Designing a minibinder against a GntR-family transcriptional regulator from Paenibacillus

The target is a transcriptional regulator of the GntR family from Paenibacillus, and the stretch shown may be just one domain of it.
Target sequence: MPNDQQKVRIFETLKHWIVHLKLLPYQRLTEIKLSQEFGCSRTPVREALMKLTQEGWIVMVPNQGYYVRGIRPKELEDLYELLITLEKMAISLVTSNKDQSVIKKLHKKWNEKPRAWEDTVGLQLIADDEEFHEEIAFASDNNELHSSIKKINEKIHIIRRIDYNNKDWARNIVNDHVEILDSILQRNTVQAEQLIEKHIRSNKETMMSLINVYLGESLLFS
Starting minibinder, 93 residues: MEERLRELKERFNKVAKRFKELAKNGQINIEALREYNDELNDIYMEFIDEFDSLPKESKEAFRAKSKALFDKFIKAYFLIELLLELLEEEEEQ

A model of the two together, with the target as the first chain:
């Protein structure tokens, strides 16, 4: 198999493993074990790992190797503080935008979602949530804003996947998104900004609680 | 299913106990942390392979019975990261 075809296959497989929790945050990845796993030489593995690093799925730590990307509590706090401001700006821009075709499409999609939690829907719901925020940011017609929001959400969502089975989050997110989209379509900028801020702060509290539980139990040795 | 989970938990606990003894003896270094991470990876992959091999109707029960072990894996990787950061800071100073 040519190296270019192997590199793409390895990249997509590892990305799939990270997204579906076959690889957890902070897990170490080695070229030798991955070469054995994929039945190939080290070169396409190394190239796939470099691409995963470039795209932010893993980190390369000098002299230590490659690790699945994680997030620390301080970093998470800082990212949420910035995200609230950026998302409010995106909401304000899209609420004033003449063309709301993206918002109408999102509104239909989210309004049709079931309000009950099902395990098989949980991972898809996370992907849909990523799309919700990215599509709104795209519809703001500010490319730097879109790029910044996307990068921040990618980092936050790495940890959110660990808690993909959270039924309260799943129910609340559908209701929140519909309310936000309604406010945008009604051209009520003040309400739309308040709703997105409340939504993000609620998500922050859930994510901080999750991380603090895992860090606290690690320090106590359970 | 339950026998397999018990075996995986016992392997996890054995590896974690060995690492805890190294920590008590002051023998933690970057190589020991890498080795611990790698040993956990082998066990975790088997854990996920067991989950993936189950019919759809059995997966929810597996998740419920294995939640404690899943949480232990997450805690162990977070601890390894904390220790790696502390050791890296010492080397730079």
């Amino acid at each position: 198999m040519p190296n270019d075809q192997q590199k793409v296959r390895i990249f997509e497989t590892l990305k799939h493993w990270i997204v579906h929790l076959k690889l957890l945050p902070y897990q170490r990845l080695t070229e030798i074990k991955l070469s054995q796993e994929f039945g190939c030489s080290r070169t396409p593995v190394r190239e796939a790992l470099m691409k995963l690093t470039q795209e932010g799925w893993i980190v390369m730590v000098p002299n230590q190797g490659y690790y699945v990307r994680g997030i620390r509590p301080k970093e998470l706090e800082d990212l949420y503080e910035l995200l609230i401001t950026l998302e409010k700006m995106a909401i304000s821009l899209v609420t004033s935008n003449k063309d709301q075709s993206v918002i109408k499409k999102l509104h239909k999609k989210w309004n049709e979602k079931p309000r009950a939690w099902e395990d098989t829907v949980g991972l898809q719901l996370i992907a849909d949530d990523e799309e919700f925020h990215e599509e709104i940011a795209f519809a703001s017609d500010n490319n730097e804003l879109h790029s910044s929001i996307k990068k921040i959400n990618e980092k936050i969502h790495i940890i959110r996947r660990i808690d993909y089975n959270n039924k309260d989050w799943a129910r609340n997110i559908v209701n929140d998104h519909v309310e936000i989209l309604d406010s945008i379509l009604q051209r009520n900028t003040v309400q739309a900004e308040q709703l997105i801020e409340k939504h993000i702060r609620s998500n922050k509290e859930t994510m901080m609680s999750l991380i603090n539980v895992y860090l606290g139990e690690s320090l106590l040795f359970s | 299913m339950e026998e397999r989970l018990r075996e995986l938990k016992e392997r996890f606990n054995k590896v974690a106990k060995r690492f805890k003894e190294l920590a008590k003896n002051g023998q933690i270094n970057i190589e020991a942390l890498r080795e611990y991470n790698d040993e956990l990876n082998d066990i975790y992959m088997e854990f996920i392979d067991e989950f993936d091999s189950l019919p759809k109707e059995s997966k929810e029960a597996f998740r419920a019975k294995s939640k404690a072990l899943f949480d232990k894996f997450i805690k162990a990787y977070f601890l390894i990261e904390l220790l790696l950061e502390l050791l890296e800071e010492e080397e730079e100073q």
The structures and the binding effects described here are all computed estimates, and only experiments could confirm them.

We begin with K20M + K67M, two lysines exchanged for methionine, one in the binder's helix 1 and one in helix 3. The comment to attach to this pair is that it seems, by prediction, to hurt binding badly. In the starting design, K20 lies against the target's F221, while K67 only grazes the target's Y214. With both methionines in, the model no longer settles on a reliable placement, so there are no new contacts to read. Both changes remove a positive charge, which may matter, but the pair can't tell us which one does the damage. The starting design stays the parent sequence.

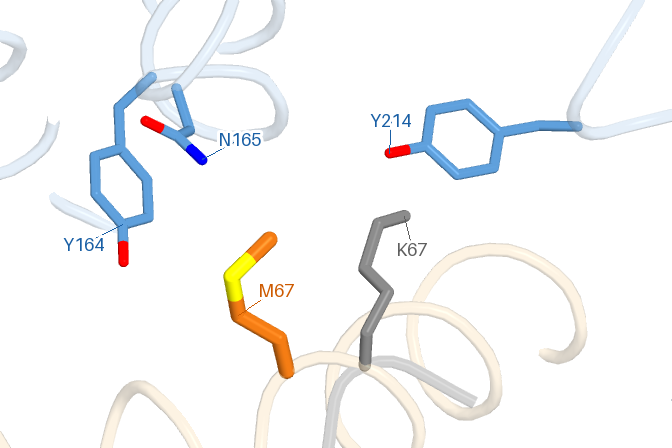
Close-up of K67M near the target's Y164, N165 and Y214, with the old side chain in gray, the new one in orange and the target's residues in blue. Only one of the repeated predictions is pictured each time, with dashes for its possible hydrogen bonds; a bond that most other predictions lack is treated as absent in the text.

Next is Y77F, in helix 3, which removes a single hydroxyl group. The Y77F variant, set against the parent sequence, is predicted to be a weaker binder of the target. Y77 sits against the target's L24, Y26 and Q27, and F77 touches the same three residues. The differences appear elsewhere: R63 loses its contact with Y164, F70 its contact with I162, and E88 its hydrogen bond to Q64. The ring itself keeps its place, so the local contacts don't explain the drop. The parent sequence keeps its tyrosine.

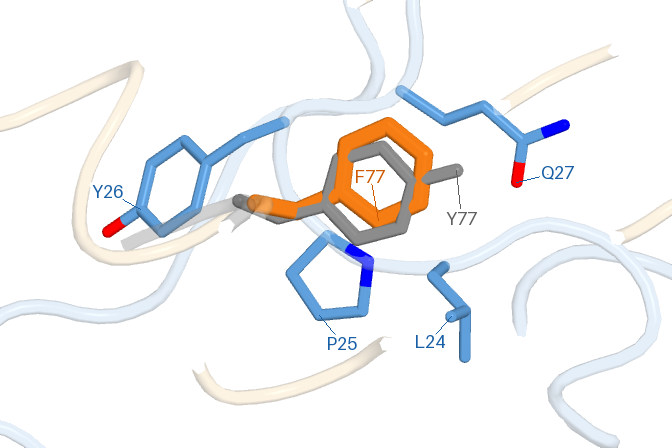
Close-up of Y77F with the target's L24, P25, Y26 and Q27.

Now E57K + E85R, both in helix 3, and both turning an acid into a base. The complex formed by the target and the binder bearing this pair is likely tighter than with the parent sequence. That deserves a pause, because E85 makes a salt bridge with the target's R72, and R85 puts a second positive charge beside it. R85 does rest against R72, but like charges should repel. Residue 57 has no steady contact with the target before or after. Elsewhere, the K67 side chain gains a hydrogen bond to the backbone of I162. The contacts don't really account for the gain, and we can't divide it between the two changes. Both are carried forward, so the parent sequence now has K57 and R85.

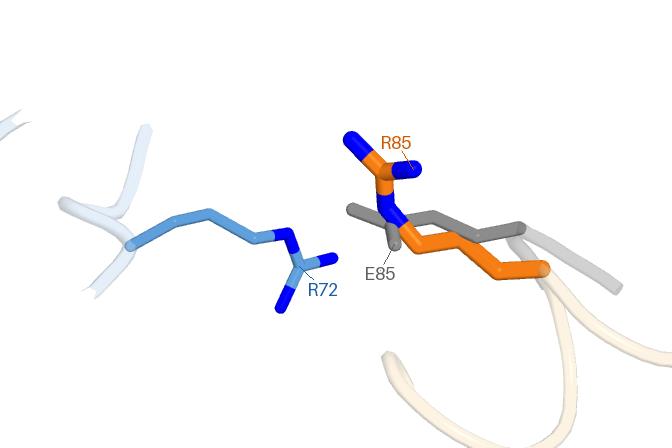
Close-up of E85R beside the target's R72.

On that new parent we try E81K + E88D, again in helix 3. Once the pair is in the sequence, affinity is expected to be much lower. In the parent, E81 covers the target's Y26 and makes a salt bridge with R72, while E88 hydrogen-bonds to Q64. The variant gives no dependable pose, so the new contacts are unknown. One plausible reason is that K81 swaps an attraction to R72 for a repulsion, though E88D came along too and may share the blame. Neither change is kept.

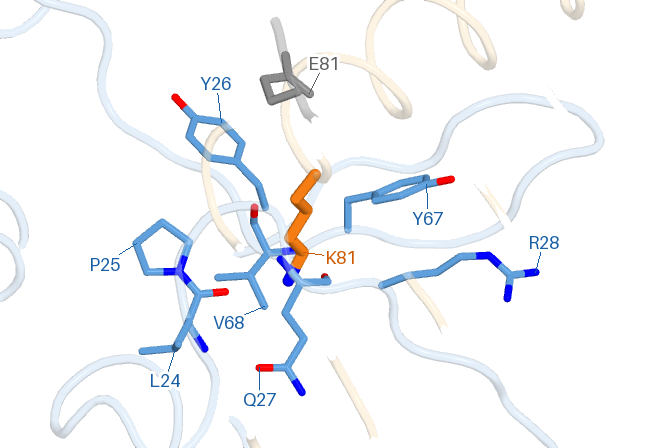
Close-up of E81K, laid onto the earlier design's pose, with the target's Y26, Q27, R28 and Y67 among the residues drawn.

The next variant is D52L + R63H, one change in helix 2 and one in helix 3. Predicted effect: it seems to hurt binding. D52 forms a salt bridge with the target's K22; L52 still touches K22 but can't pair with its charge, although the binder's D49 steps in with a salt bridge of its own. R63 lies against L123 and Y164, and its backbone hydrogen-bonds to Y164. H63 keeps a hydrogen bond and contact with Y164 but loses L123. K67 also loses its hydrogen bond to the backbone of I162. Losing a charge partner for K22 may be part of the cost, but the two changes can't be separated. The parent sequence is unchanged.

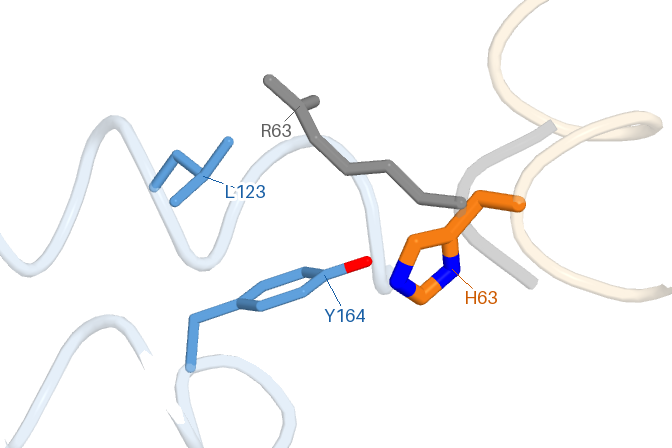
Close-up of R63H with the target's L123 and Y164.

Staying in helix 2, we look at I30V + Y44I. This variant, set against the parent sequence, is predicted to be a much weaker binder of the target. I30 rests on the target's Q64. Y44 does more: its side chain hydrogen-bonds to the backbone of L21, and it also covers K22 and L24. Once again the model finds no trustworthy placement for the variant. Isoleucine has no polar group with which to replace the tyrosine's hydrogen bond, which may contribute, but I30V is in the mix as well. Both positions go back to what they were.

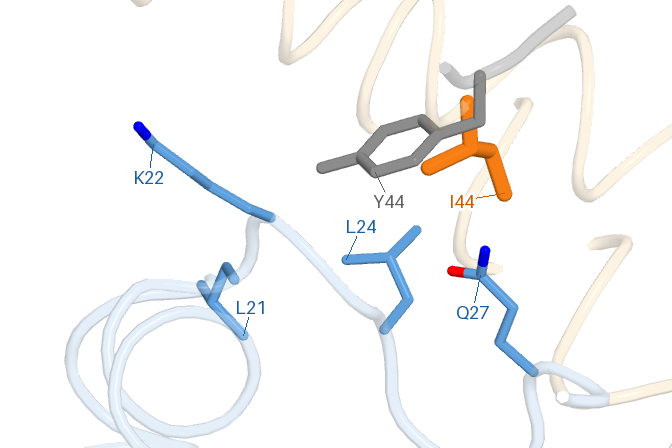
Close-up of Y44I, laid onto the earlier design's pose, with the target's L21, K22, L24 and Q27.

R34V is a single change in the middle of helix 2. The complex formed by the target and the binder bearing it is likely tighter than with the parent sequence. R34 lies against the target's R28, so two positive charges sit close together. V34 still touches R28, adds contact with Q64, and brings no charge. Relief from that repulsion is a reasonable inference. Around it, L84 now reaches Y26 and Y67, and F78 trades Y26 for I71, while E81 loses its salt bridge with R72. Since R34V was made alone, the predicted gain belongs to it. V34 joins K57 and R85 in the parent sequence.

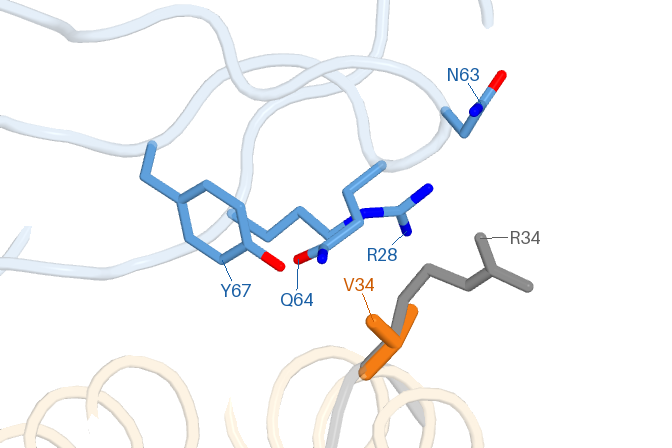
Close-up of R34V with the target's R28, N63, Q64 and Y67.

From here we move to F70M in helix 3. Once it is in the sequence, affinity is predicted to be lower. F70 is wedged against the target's L24 and I162; M70 keeps L24 and loses I162. Nearby, the backbone of R63 drops its hydrogen bond to Y164 and K75 loses contact with S218, though E81 regains its salt bridge with R72. Methionine is greasy but has no flat ring, and that may be why it covers less here. F70 stays.

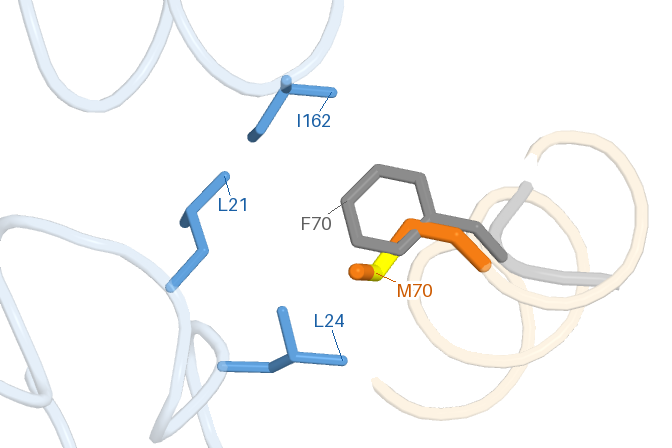
Close-up of F70M with the target's L21, L24 and I162.

F78W, two turns further along helix 3, enlarges an aromatic side chain. The comment here is that it seems, on the model's account, to hurt binding. F78 touches the target's I71, Y214 and L215. W78 keeps Y214 but exchanges the other two for Y26 and I211, and contacts from K75 to S218 and from L84 to Y26 disappear. Tryptophan is probably too bulky to sit where phenylalanine does. The parent sequence keeps F78.

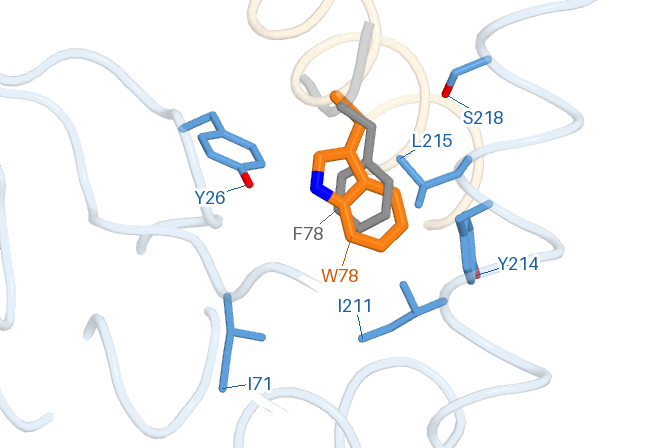
Close-up of F78W with the target's Y26, I71, I211, Y214, L215 and S218.

Consider A23R + D38Y, in helices 1 and 2. The variant, set against the parent sequence, is predicted to be a far weaker binder of the target. The small A23 sits against F221, whereas R23 merely brushes S222. D38 makes a salt bridge with the target's R28; Y38 lies over R28 and T30 but brings no negative charge. Losing that charge pairing is a likely contributor, although the crowding of a small site by arginine could be another, and the pair doesn't separate them. Neither change goes forward.

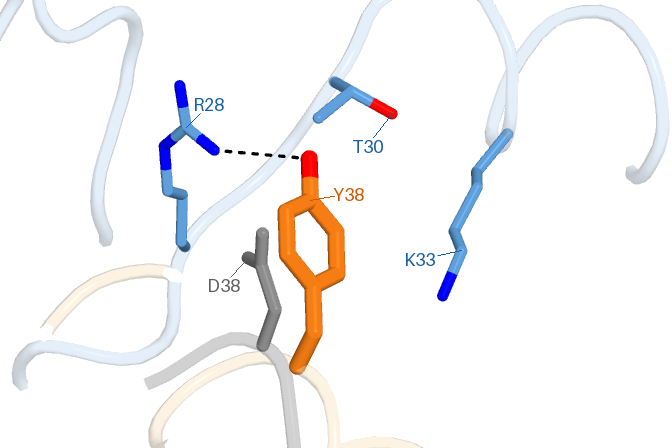
Close-up of D38Y with the target's R28, T30 and K33.

With N41S + E81F we change helix 2 and helix 3 together. The complex formed by the target and this binder is likely looser than with the parent sequence. The N41 side chain touches Q27 and hydrogen-bonds to the backbone of R28; the shorter S41 keeps Q27 and loses the hydrogen bond. F81 still covers Y26, just as E81 does. Elsewhere, K20 comes away from F221 and K75 from S218. The missing hydrogen bond is one candidate reason, but E81F can't be cleared. The parent sequence stands.

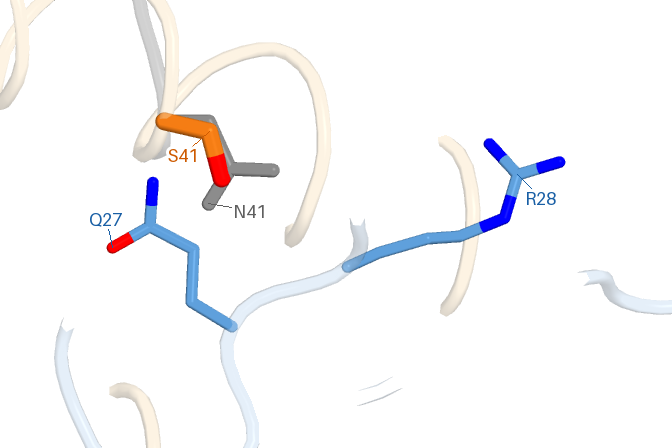
Close-up of N41S with the target's Q27 and R28.

I74L, in helix 3, merely rearranges a greasy side chain. Once it is in the sequence, affinity is expected to be essentially unchanged. I74 touches the target's L24, I162 and Y214, and L74 touches P25, I162 and Y214. F70 loses I162, while D38 adds contact with R28. The two side chains are equal in size and greasiness, which fits the result. With no gain to bank, I74 remains.

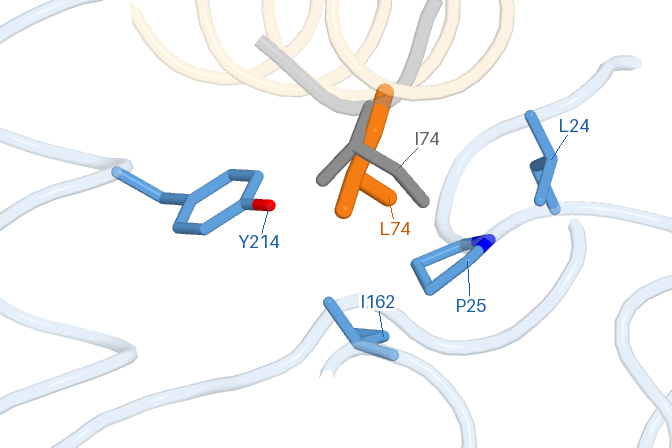
Close-up of I74L with the target's L24, P25, I162 and Y214.

D71I + E81F puts two greasy side chains in place of two acids on helix 3. The prediction is that this seems to hurt binding. D71 hydrogen-bonds to the target's Y214 and rests against it; I71 of the binder keeps the contact but can't make the hydrogen bond. F81 covers Y26 and adds Y67. K67 picks up a salt bridge with the target's D163, yet K20 loses F221, V34 loses Q64 and I74 loses Y214. The lost hydrogen bond may matter, but again two changes share the result. Both acids stay.

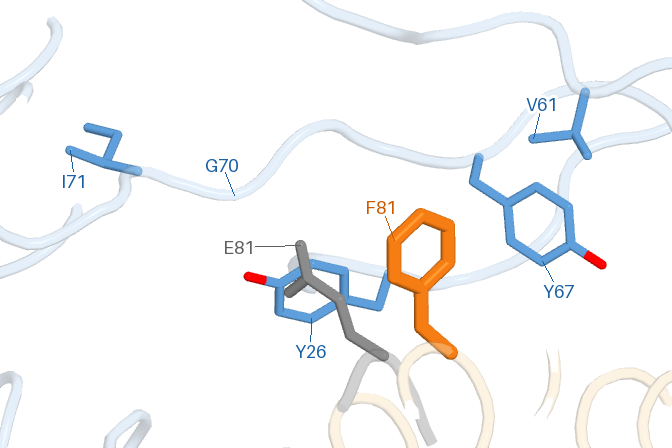
Close-up of E81F with the target's Y26, V61, Y67, G70 and I71.

K67N takes us back to position 67, this time alone. The variant, set against the parent sequence, is predicted to be a much weaker binder of the target. In the current parent, the K67 side chain hydrogen-bonds to the backbone of I162 and lies along Y164. N67 keeps only Y164, and the backbone of R63 loses its own hydrogen bond there. Asparagine is shorter and uncharged, so it may simply fail to do the lysine's job. The lysine is retained.

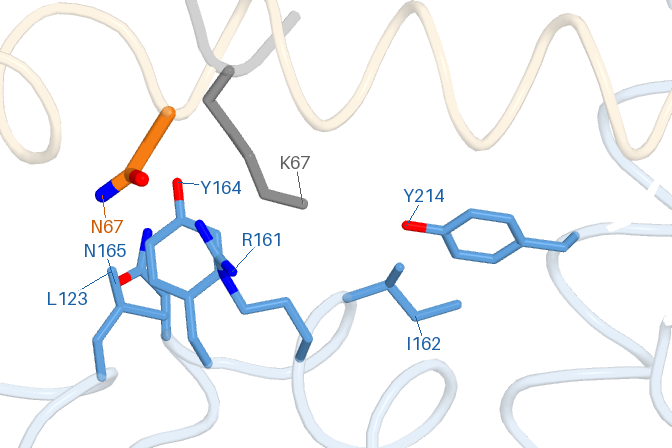
Close-up of K67N with the target's L123, R161, I162, Y164, N165 and Y214.

K67L + E88Q tests the same position with a greasy side chain, plus a second change near the end of helix 3. The complex formed by the target and this binder is likely looser than with the parent sequence. L67 just grazes Y164 and has no way to replace the hydrogen bond to I162. E88 makes only light contact with V61 and Q64, and Q88 makes none that lasts. F70 also loses I162, and K20 loses F221. The loss of lysine's polar end is a fair suspect, with E88Q as a possible accomplice. The parent sequence is unaltered.

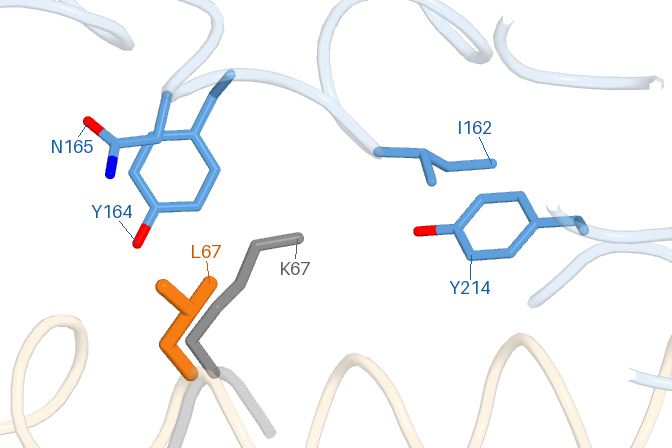
Close-up of K67L with the target's I162, Y164, N165 and Y214.

K20I returns to helix 1 with one change on its own. Once it is in the sequence, affinity is predicted to be much lower. K20 lies against F221, and with isoleucine there the model can't place the binder reliably. A greasy side chain facing a phenylalanine sounds sensible, so this is a useful surprise: perhaps the lysine's charge or length matters, but the contacts alone don't show it. K20 stays.

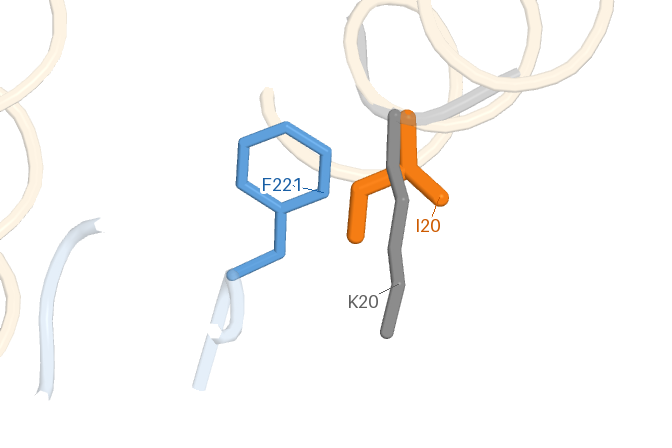
Close-up of K20I, laid onto the earlier design's pose, with the target's F221.

K20F + Y77W offers larger aromatics at two positions we have already met. The modelled verdict is that it seems to hurt binding severely. K20 faces F221, and Y77 sits among L24, Y26 and Q27, but the variant yields no pose firm enough to show what F20 and W77 would touch. Extra bulk may be unwelcome, though the pair doesn't say at which position. The parent sequence keeps K20 and Y77.

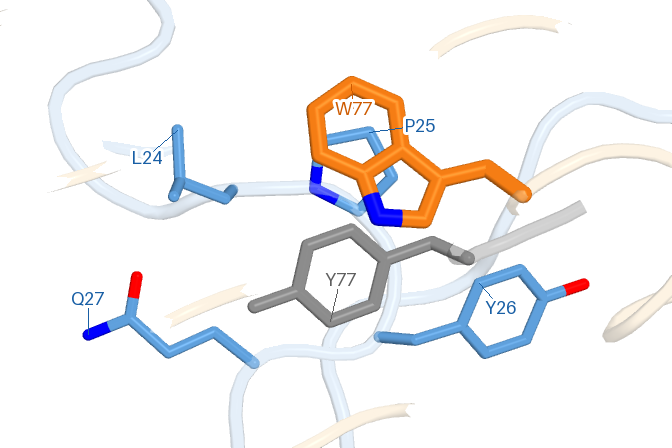
Close-up of Y77W with the target's L24, P25, Y26 and Q27.

I48M + R63W pairs a change in helix 2 with one in helix 3. This variant, set against the parent sequence, is predicted to be a weaker binder of the target. M48 touches K22 just as I48 does. W63 keeps both the contact with Y164 and the backbone hydrogen bond to it. D49 even gains a salt bridge with K22, while L84 loses Y26. Nearly everything local is preserved, so the contacts don't explain the drop, and neither change is adopted.

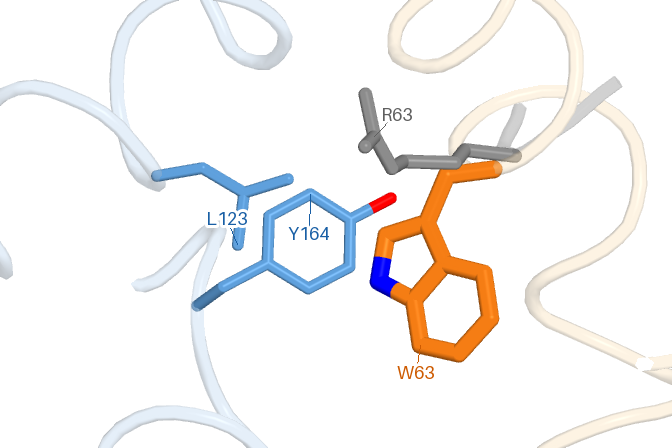
Close-up of R63W with the target's L123 and Y164.

The overall best is therefore the parent sequence carrying E57K, E85R and R34V, and it is predicted to bind much better than the starting design.
Final design: MEERLRELKERFNKVAKRFKELAKNGQINIEALVEYNDELNDIYMEFIDEFDSLPKKSKEAFRAKSKALFDKFIKAYFLIELLLRLLEEEEEQ

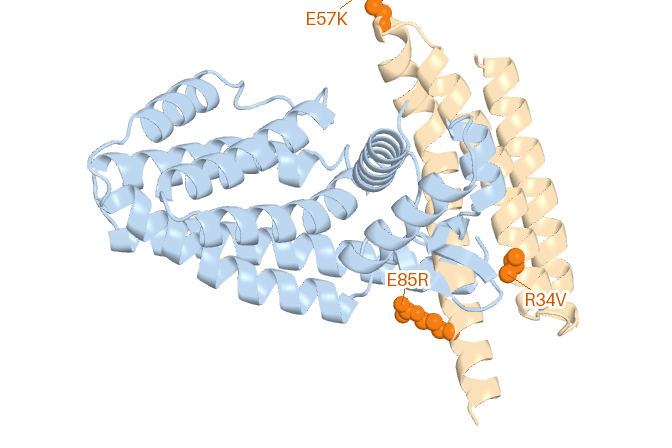
The whole final complex, with the target in pale blue, the binder in pale orange and the side chains that differ from the start shown as orange spheres.

So what does this target want from a binder? The predictions favor a greasy, aromatic strip along helix 3. F70 belongs against L24 and I162, where methionine does worse, and F78 belongs beside Y214, where tryptophan does worse. Y77 is best left as tyrosine, while position 74 accepts isoleucine or leucine equally. Two lysines look hard to replace: K20 at F221, where isoleucine alone is very costly, and K67 at I162 and Y164, where asparagine alone is too. The other replacements tried at those two sites also fared badly, though always in pairs.

On helix 2, the predictions favor an uncharged, compact side chain at position 34, next to the target's R28. Acids suit the target's basic residues: D38 pairs with R28, D42 with K33 and D52 with K22. Replacing D38 or D52 went with weaker predicted binding, but only in combination, and D42 was never tested. The same doubt covers the hydrogen-bonding side chains Y44, N41 and D71, and also E81, which lost ground in every pair that changed it.

What to avoid, then, is trading a polar side chain that has a partner for a greasy one, or adding bulk where the fit is already close. Charge rules need care as well: removing R34 from beside R28 helps in the model, yet R85 beside R72 arrived with a predicted gain that the contacts leave unexplained.